Researcher: The target is a PIN domain-containing protein from Cyanophyceae: MDNKPPIKVIIDTNLWISFLIGKQLAGLKYLLIEKTLVPIFSPQLLNEINLVTKRPKLQKHFSQRKVQELLELLSIIGLCIEALR

The starting design is a 77-residue minibinder: QSISAKELAELYLEKNGIKYSDSTVKEKNATLYFVEDEDGEIIIVNGSNKKPLTIKDYEKANESFDKLIEIVKKLKQ

This is the structural model for those sequences.
């Protein structure tokens, strides 16, 4: 049994969107669910992902259901910090 | 106004009082920045190098995903 501490990861909004477009999220979700990676984010980051992924140009490349699943996953497993100040 | 991944990492480290060393692996369209604290814990920061304007810009940034996975596998085994 591997008891090494989880690796924390911080991924910016643009790369989250890139992973949605490129279908990389299945592999990343696996690592997040098994707690190999723990994402760190802010409420502002989640809001930005939500806002940007609703742009018509981007919506052709992924469903809003997949976006909501990502946001829920981050909220459940990740570490939220305030980015103000 | 968005916060960069590096700025968020610095905020996290400051809020938790974590001392660290860092290194950078620059890819063509994205940057991986590694922070190791005094206890050996690793934070990987993955940020786009420029704001994507087109679908192709987003697709180019995908290249950093393979590098991220490669590094994670090495750190775990």
């Amino acid at each position: 049994m591997d008891n090494k501490p989880p690796i924390k990861v911080i991924i910016d909004t643009n790369l989250w969107i890139s992973f949605l477009i490129g279908k990389q999220l299945a592999g990343l979700k696996y690592l997040l669910i098994e707690k190999t990676l723990v994402p760190i984010f802010s409420p502002q980051l989640l809001n930005e992902i939500n806002l940007v992924t609703k742009r018509p140009k981007l919506q052709k490349h992924f469903s809003q259901r997949k976006v909501q699943e990502l946001l829920e996953l981050l909220s459940i497993i990740g570490l939220c910090i305030e980015a103000l100040r | 106004q968005s916060i960069s991944a590096k700025e968020l990492a610095e905020l996290y480290l400051e809020k938790n009082g974590i001392k660290y060393s860092d290194s950078t692996v620059k890819e063509k369209n994205a940057t991986l920045y590694f922070v190791e604290d005094e206890d050996g814990e690793i934070i990987i920061v993955n940020g786009s190098n420029k704001k994507p304007l087109t679908i192709k810009d987003y697709e180019k940034a995908n290249e950093s995903f393979d590098k991220l996975i490669e590094i994670v596998k090495k750190l775990k085994q």

How does it sit?

Modeller: Every structure and binding effect I describe is computed, not measured. The binder's third strand pairs with a target strand, with I44 and N46 making backbone hydrogen bonds to target K8, I10 and D12. Binder S48 hydrogen-bonds to target D12 and N14. The binder's helix lies across a largely hydrophobic face, with Y58 near target I17 and I21, F65 against target F19 and L28, and V72, L75 and K76 around target I7. Its N-terminal loop reaches target I81 and A83. This design is our first reference.

Researcher: What happens with L11K, G47N and S48A?

Modeller: That mutant comes out behind in the prediction. Binder L11 rests against target I81 and A83, whereas lysine only grazes A83. N47, like the glycine, hardly engages. A48 loses serine's hydrogen bonds to target D12 and N14, so both lost packing and lost polar bonds may contribute.

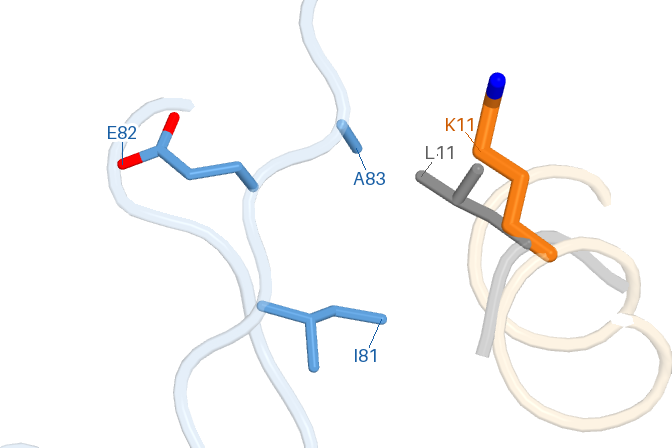
Binder L11K near target I81, E82 and A83, with the old side chain gray, the new one orange and target residues blue. Dashes in these pictures mark polar contacts in a single prediction; the description keeps to bonds found in a majority of the models.

Researcher: And P52F, N62Q and K76R?

Modeller: They give a large predicted gain and become the reference. Binder R76 keeps lysine's hydrogen bonds to the backbone of target K4 and P5, and adds a salt bridge to D2, plausibly through its longer reach. F52 takes over proline's contact with target N14, and Q62 still bonds to the backbone of target S18. The salt bridge is a tempting explanation, but no mutation is tested alone.

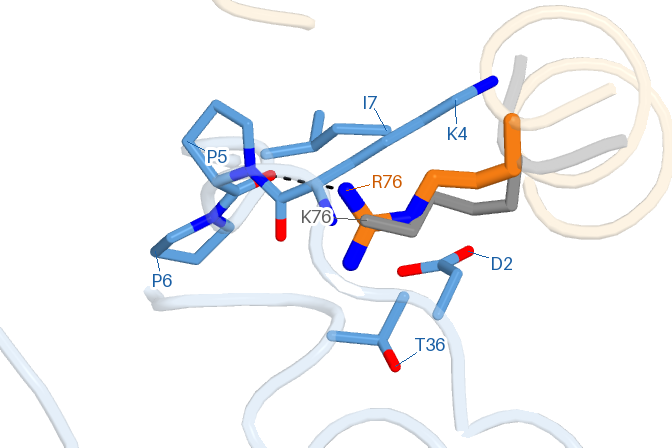
Binder K76R with target D2, K4, P5, P6, I7 and T36.

Researcher: How about I43V, I55K and S64A?

Modeller: The predicted loss is large. Binder I55 covers target I21 and H61, while lysine finds no stable partner. V43 makes backbone bonds to target K8 and I10 but lacks isoleucine's packing there. A64 gains contact with target L15, which apparently cannot offset the hydrophobic contact lost elsewhere.

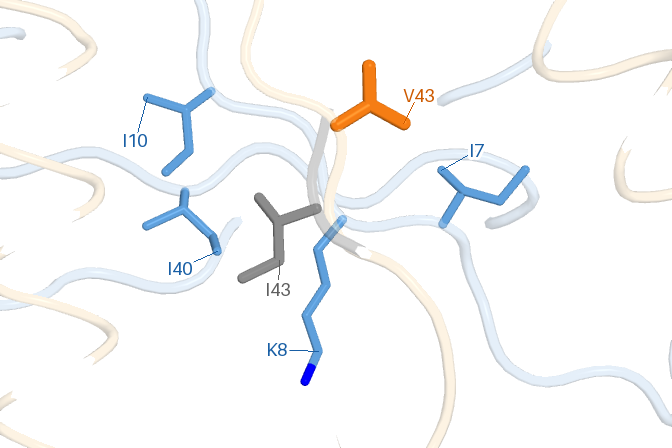
Binder I43V with target I7, K8, I10 and I40.

Researcher: What do L11E, I44E and F65L do?

Modeller: They are predicted to weaken binding. Binder E11 trades contact with target I81 for a bond to the backbone of L84. E44 keeps the strand pairing but leaves target I7 for V9, placing a charge in hydrophobic surroundings. Binder F65 spans target I11, L15, F19, L25 and L28, whereas leucine here reaches only S18 and F19.

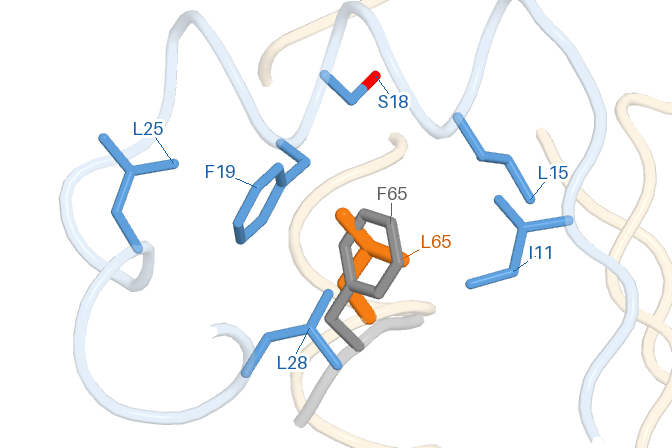
Binder F65L with target I11, L15, S18, F19, L25 and L28.

Researcher: And I3V, V72A and L75M?

Modeller: This mutant falls far behind in the prediction. Binder A72 loses valine's contact with target L37, and M75 does not settle against target I7 as leucine does. Position 3 moves from target Q44 and L45 to A83. The helix end probably loses a useful hydrophobic hold.

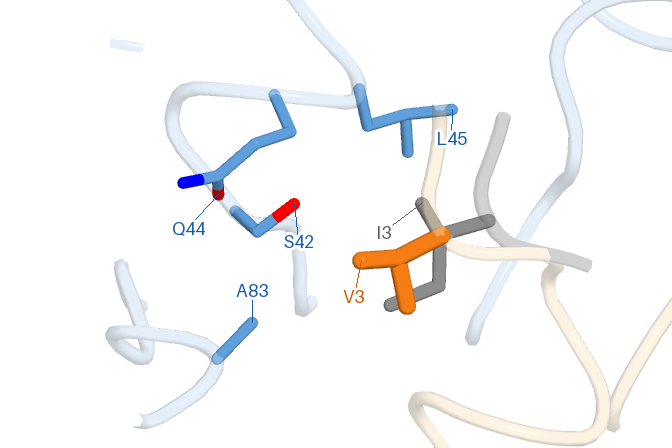
Binder I3V with target S42, Q44, L45 and A83.

Researcher: What about Q1I, V45S and I55V?

Modeller: A large loss is predicted. Binder I1 drops the backbone bond to target Q44. S45 makes a backbone bond with target I10 but loses valine's packing against it, and the shorter V55 reaches target H61 but no longer I21. Reduced nonpolar coverage is a plausible cause.

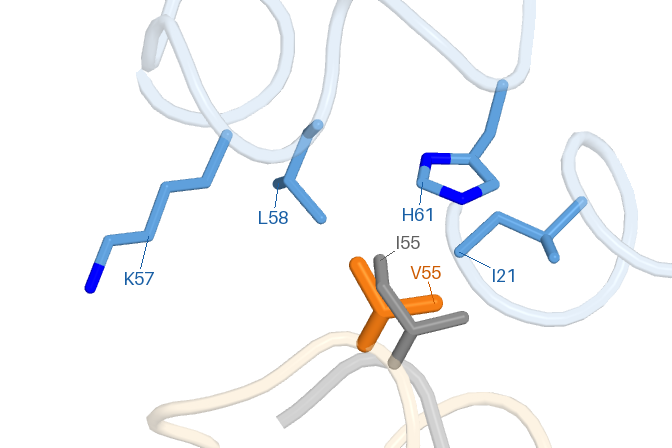
Binder I55V with target I21, K57, L58 and H61.

Researcher: How do S2D, I3V and E41H fare?

Modeller: They come out behind in the prediction. Binder S2 hydrogen-bonds to target E48, whereas aspartate brings a like charge close, which should repel. V3 again shifts from target Q44 and L45 to A83. H41 meets target P5 where glutamate makes little contact, but binder I43 loses its packing against the target strand.

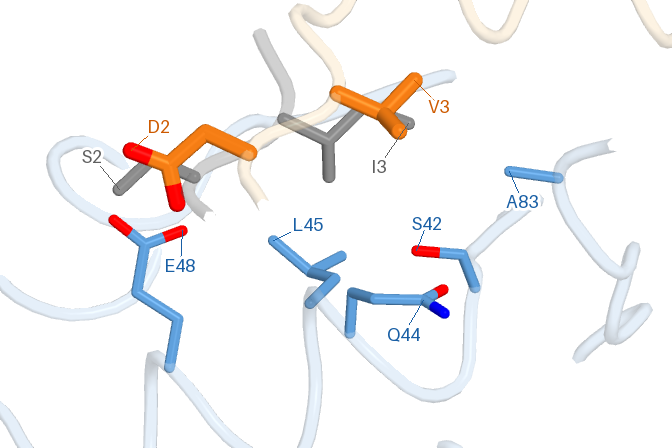
Binder I3V and S2D with target S42, Q44, L45, E48 and A83.

Researcher: Suppose we combine F65L, V72E and L75E.

Modeller: Predicted binding is far weaker. No reliable placement emerges, so the new contacts are unknown. In the reference, binder F65 fills a broad hydrophobic patch, and V72 and L75 touch target L37 and I7. Burying glutamates at those last two sites would probably be costly.

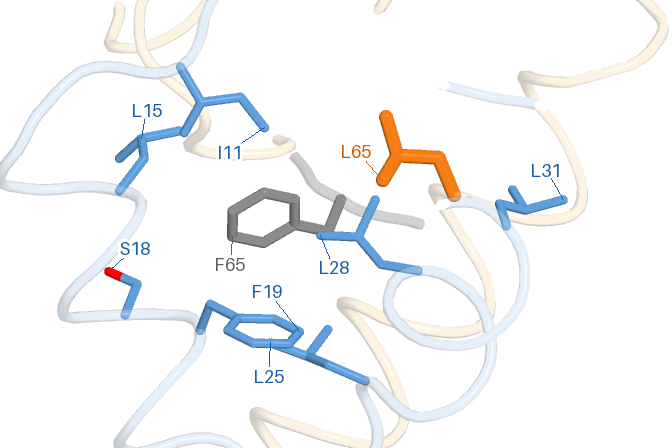
Binder F65L, overlaid on the reference pose, with target I11, L15, S18, F19, L25, L28 and L31.

Researcher: And E41Y, I43D and I69Y?

Modeller: That is a large predicted loss, also without a trustworthy pose. Binder E41 has little contact to lose, but I43 lies against target K8 and I10, and I69 against G27, L28 and L31. Aspartate may suit the strand poorly, and tyrosine may crowd the helix contact, though neither can be confirmed.

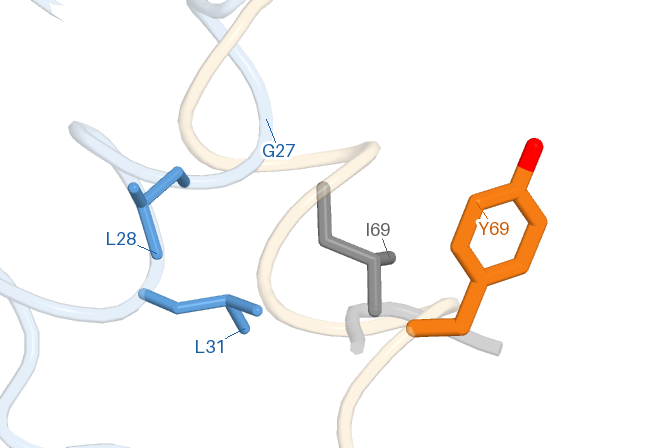
Binder I69Y, overlaid on the reference pose, with target G27, L28 and L31.

Researcher: What about N46V, A61G and F65L?

Modeller: These are predicted to strengthen binding, and the reference now carries them along with P52F, N62Q and K76R. Binder V46 keeps the backbone bonds to target I10 and D12 and adds I11 to its contact with L15; valine suits both a strand and nonpolar neighbours. L65 gives up target I11 and L25 but meets L15, S18, F19 and L28. Position 61 stays marginal. Since F65L also appears in losing mutants, its value may depend on context, perhaps on V46 covering target I11.

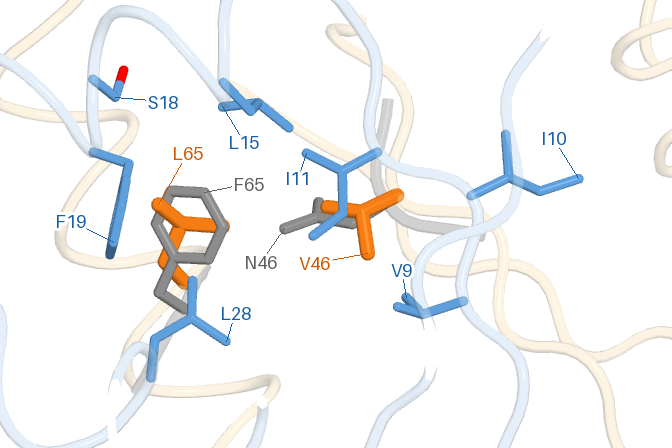
Binder F65L and N46V with target V9, I10, I11, L15, S18, F19 and L28.

Researcher: How do A30E, Y58L and Q62T compare?

Modeller: They land far behind in the prediction. Binder E30 loses alanine's contact with target L15. Leucine at 58 keeps some packing but loses tyrosine's hydrogen bond to target N14 and its reach to target L58. The shorter T62 still touches target S18 but no longer bonds to its backbone or reaches G22. The helix seems to need polar bonds alongside packing.

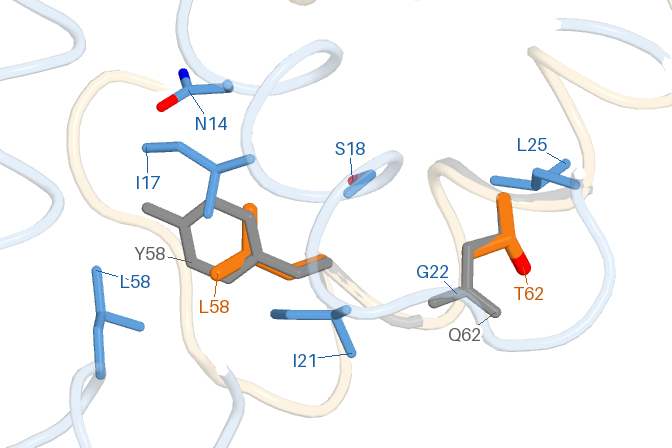
Binder Y58L and Q62T with target N14, I17, S18, I21, G22, L25 and L58.

Researcher: And I3A, S48L and L68G?

Modeller: The prediction shows a large loss. Binder A3 and G68 lose their predecessors' contacts with target A83 and V9, respectively. L48 touches target N14 and L15 and keeps the backbone bond to D12, but has no hydroxyl for serine's other bonds. The whole pose shifts, so blame is hard to assign.

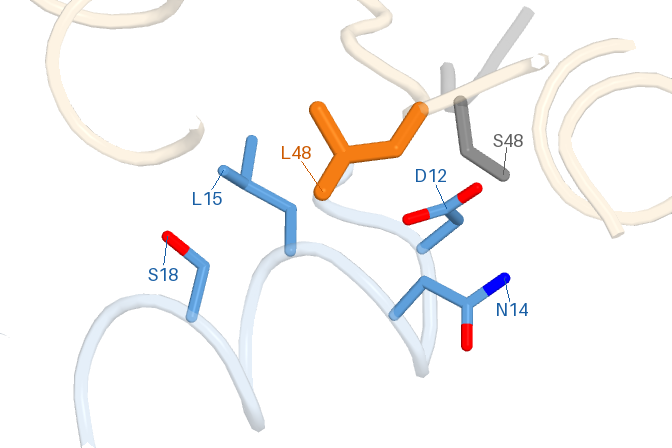
Binder S48L with target D12, N14, L15 and S18.

Researcher: What comes of I3K, V46F and R76I?

Modeller: They are predicted to weaken binding sharply. Binder K3 still touches target A83. F46 keeps the strand pairing and target L15 but loses I11. I76 retains only target T36, giving up arginine's contacts with K4 and I7, which may loosen the helix end.

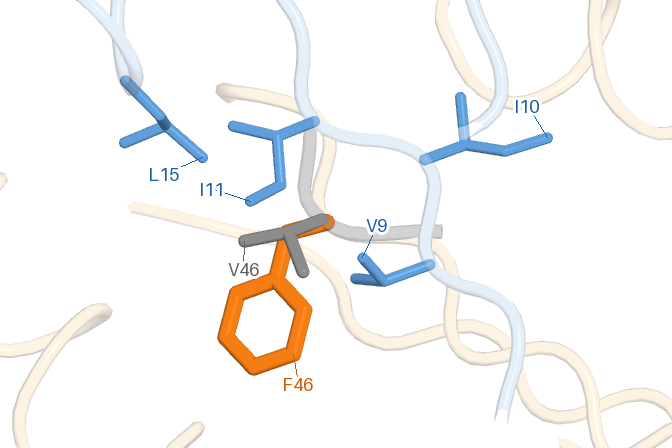
Binder V46F with target V9, I10, I11 and L15.

Researcher: And I44Y, V46N and S48K?

Modeller: Together they bring a large predicted loss. Binder Y44 touches target I10 but loses I7 and the backbone pairing. N46 also loses its pairing, and K48 abandons target D12 and N14. Asparagine pairs normally in the starting design, so the disrupted strand probably reflects its new neighbours or the combination.

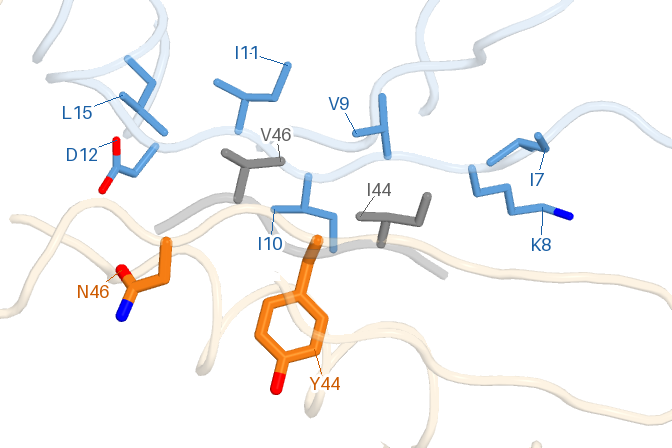
Binder V46N and I44Y with target I7, K8, V9, I10, I11, D12 and L15.

Researcher: How about S2H, Q62M and I69L?

Modeller: This one trails the reference in the prediction. Binder H2 gains a hydrogen bond to target E48, and L69 keeps isoleucine's partners. M62 adds contact with target I21 but cannot make glutamine's bond to the S18 backbone. That may matter, as may binder L68 leaving target V9.

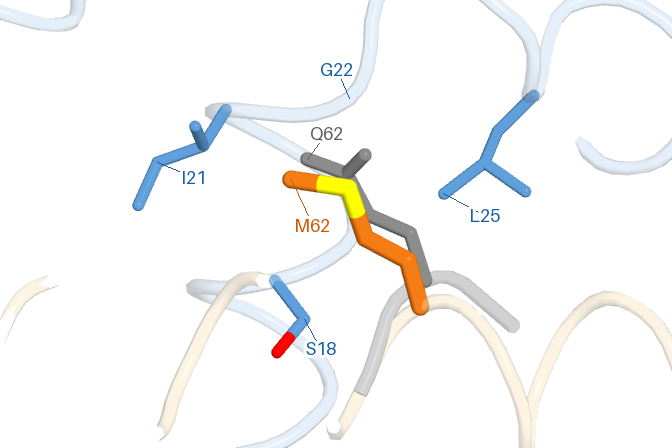
Binder Q62M with target S18, I21, G22 and L25.

Researcher: And S2N, A5I and F52Q?

Modeller: Predicted binding drops steeply. Position 2 contributes little either way, and I5 exchanges alanine's contact with target I40 for I10 and D12. Binder Q52 loses the ring's contacts with target N14 and L15, while binder S48 loses hydrogen bonds to D12 and N14. Phenylalanine may help steady that region.

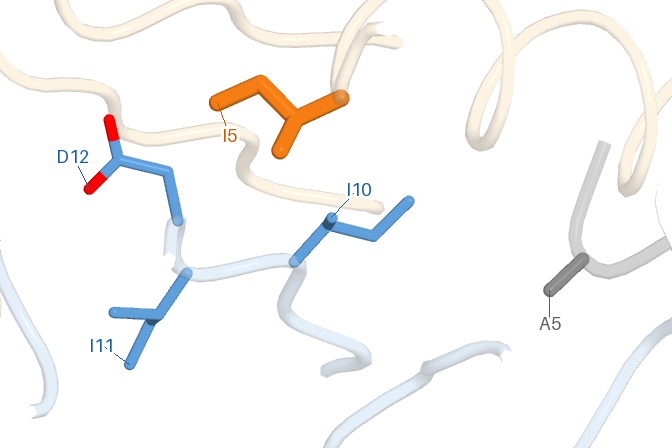
Binder A5I, with the reference binder overlaid on the new pose, near target I10, I11 and D12.

Researcher: What about S2D, S4Y and F52S?

Modeller: The mutant comes out far behind in the prediction. Binder positions 2 and 4 have little target contact before or after. S52 loses target N14 and L15, and binder S48 again loses a bond to D12. This supports a role for the ring, without isolating it.

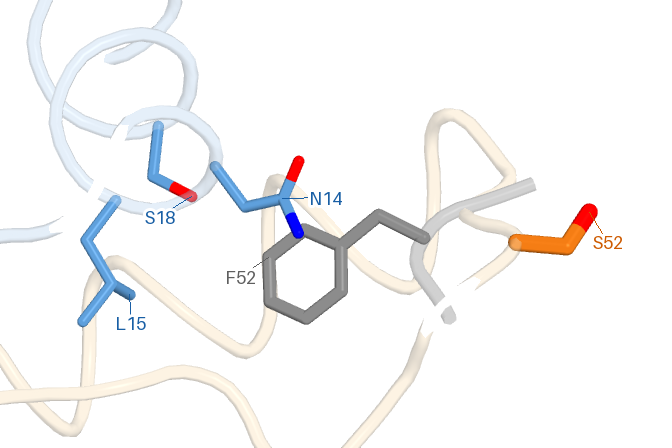
Binder F52S with target N14, L15 and S18.

Researcher: And V46F, I55P and G61A?

Modeller: Those give a predicted loss. Binder F46 keeps valine's contacts this time, and A61 remains marginal. P55 touches target K57, L58 and H61 but leaves I21, while binder L65 loses target L15 and L28. The larger ring or the proline may displace the helix, but the contacts do not settle which.

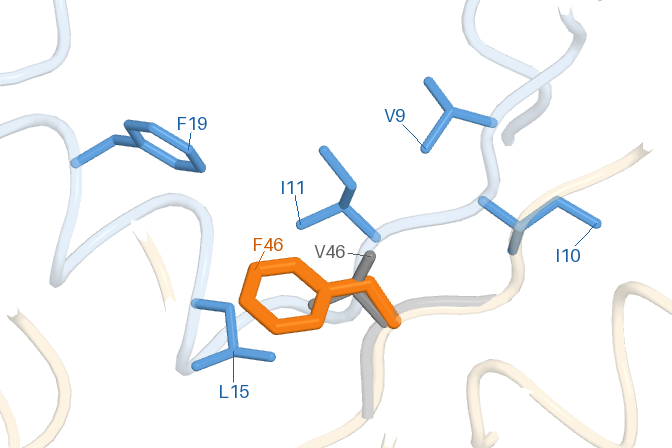
Binder V46F with target V9, I10, I11, L15 and F19.

Researcher: Which design is best overall?

Modeller: The one carrying N46V, P52F, A61G, N62Q, F65L and K76R, which is far ahead of the start in the prediction and has a confidently modelled interface: QSISAKELAELYLEKNGIKYSDSTVKEKNATLYFVEDEDGEIIIVVGSNKKFLTIKDYEKGQESLDKLIEIVKKLRQ

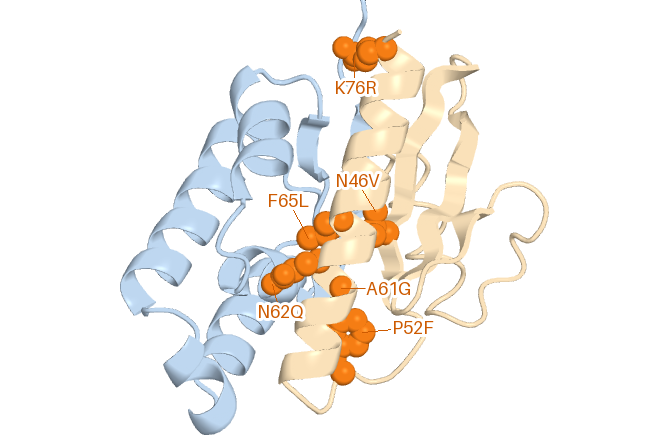
The final complex, with the target pale blue, the binder pale orange and side chains that differ from the start as orange spheres.

Researcher: So what does this target want from a binder?

Modeller: The predictions favor a strand paired with target K8, I10 and D12, carrying branched hydrophobic residues at binder positions 43 to 46. Beside it, they favor serine at 48 for bonding to target D12 and N14, and phenylalanine at 52 over N14 and L15.

Along the binder's helix, they favor isoleucine at 55 reaching target I21, tyrosine at 58 for both packing and hydrogen bonding, and an amide such as glutamine at 62 for the target's S18 backbone. Aliphatic residues at 65, 68, 69, 72 and 75 cover the target's nonpolar face, and arginine at 76 lies against its N-terminal region.

They disfavor charges at those hydrophobic sites, shortened side chains at 55, 68 and 72, bulky rings in the pairing strand, and loss of the hydrogen bonds at 48, 58 and 62. Because the mutations come in groups, each preference for a single position remains an inference.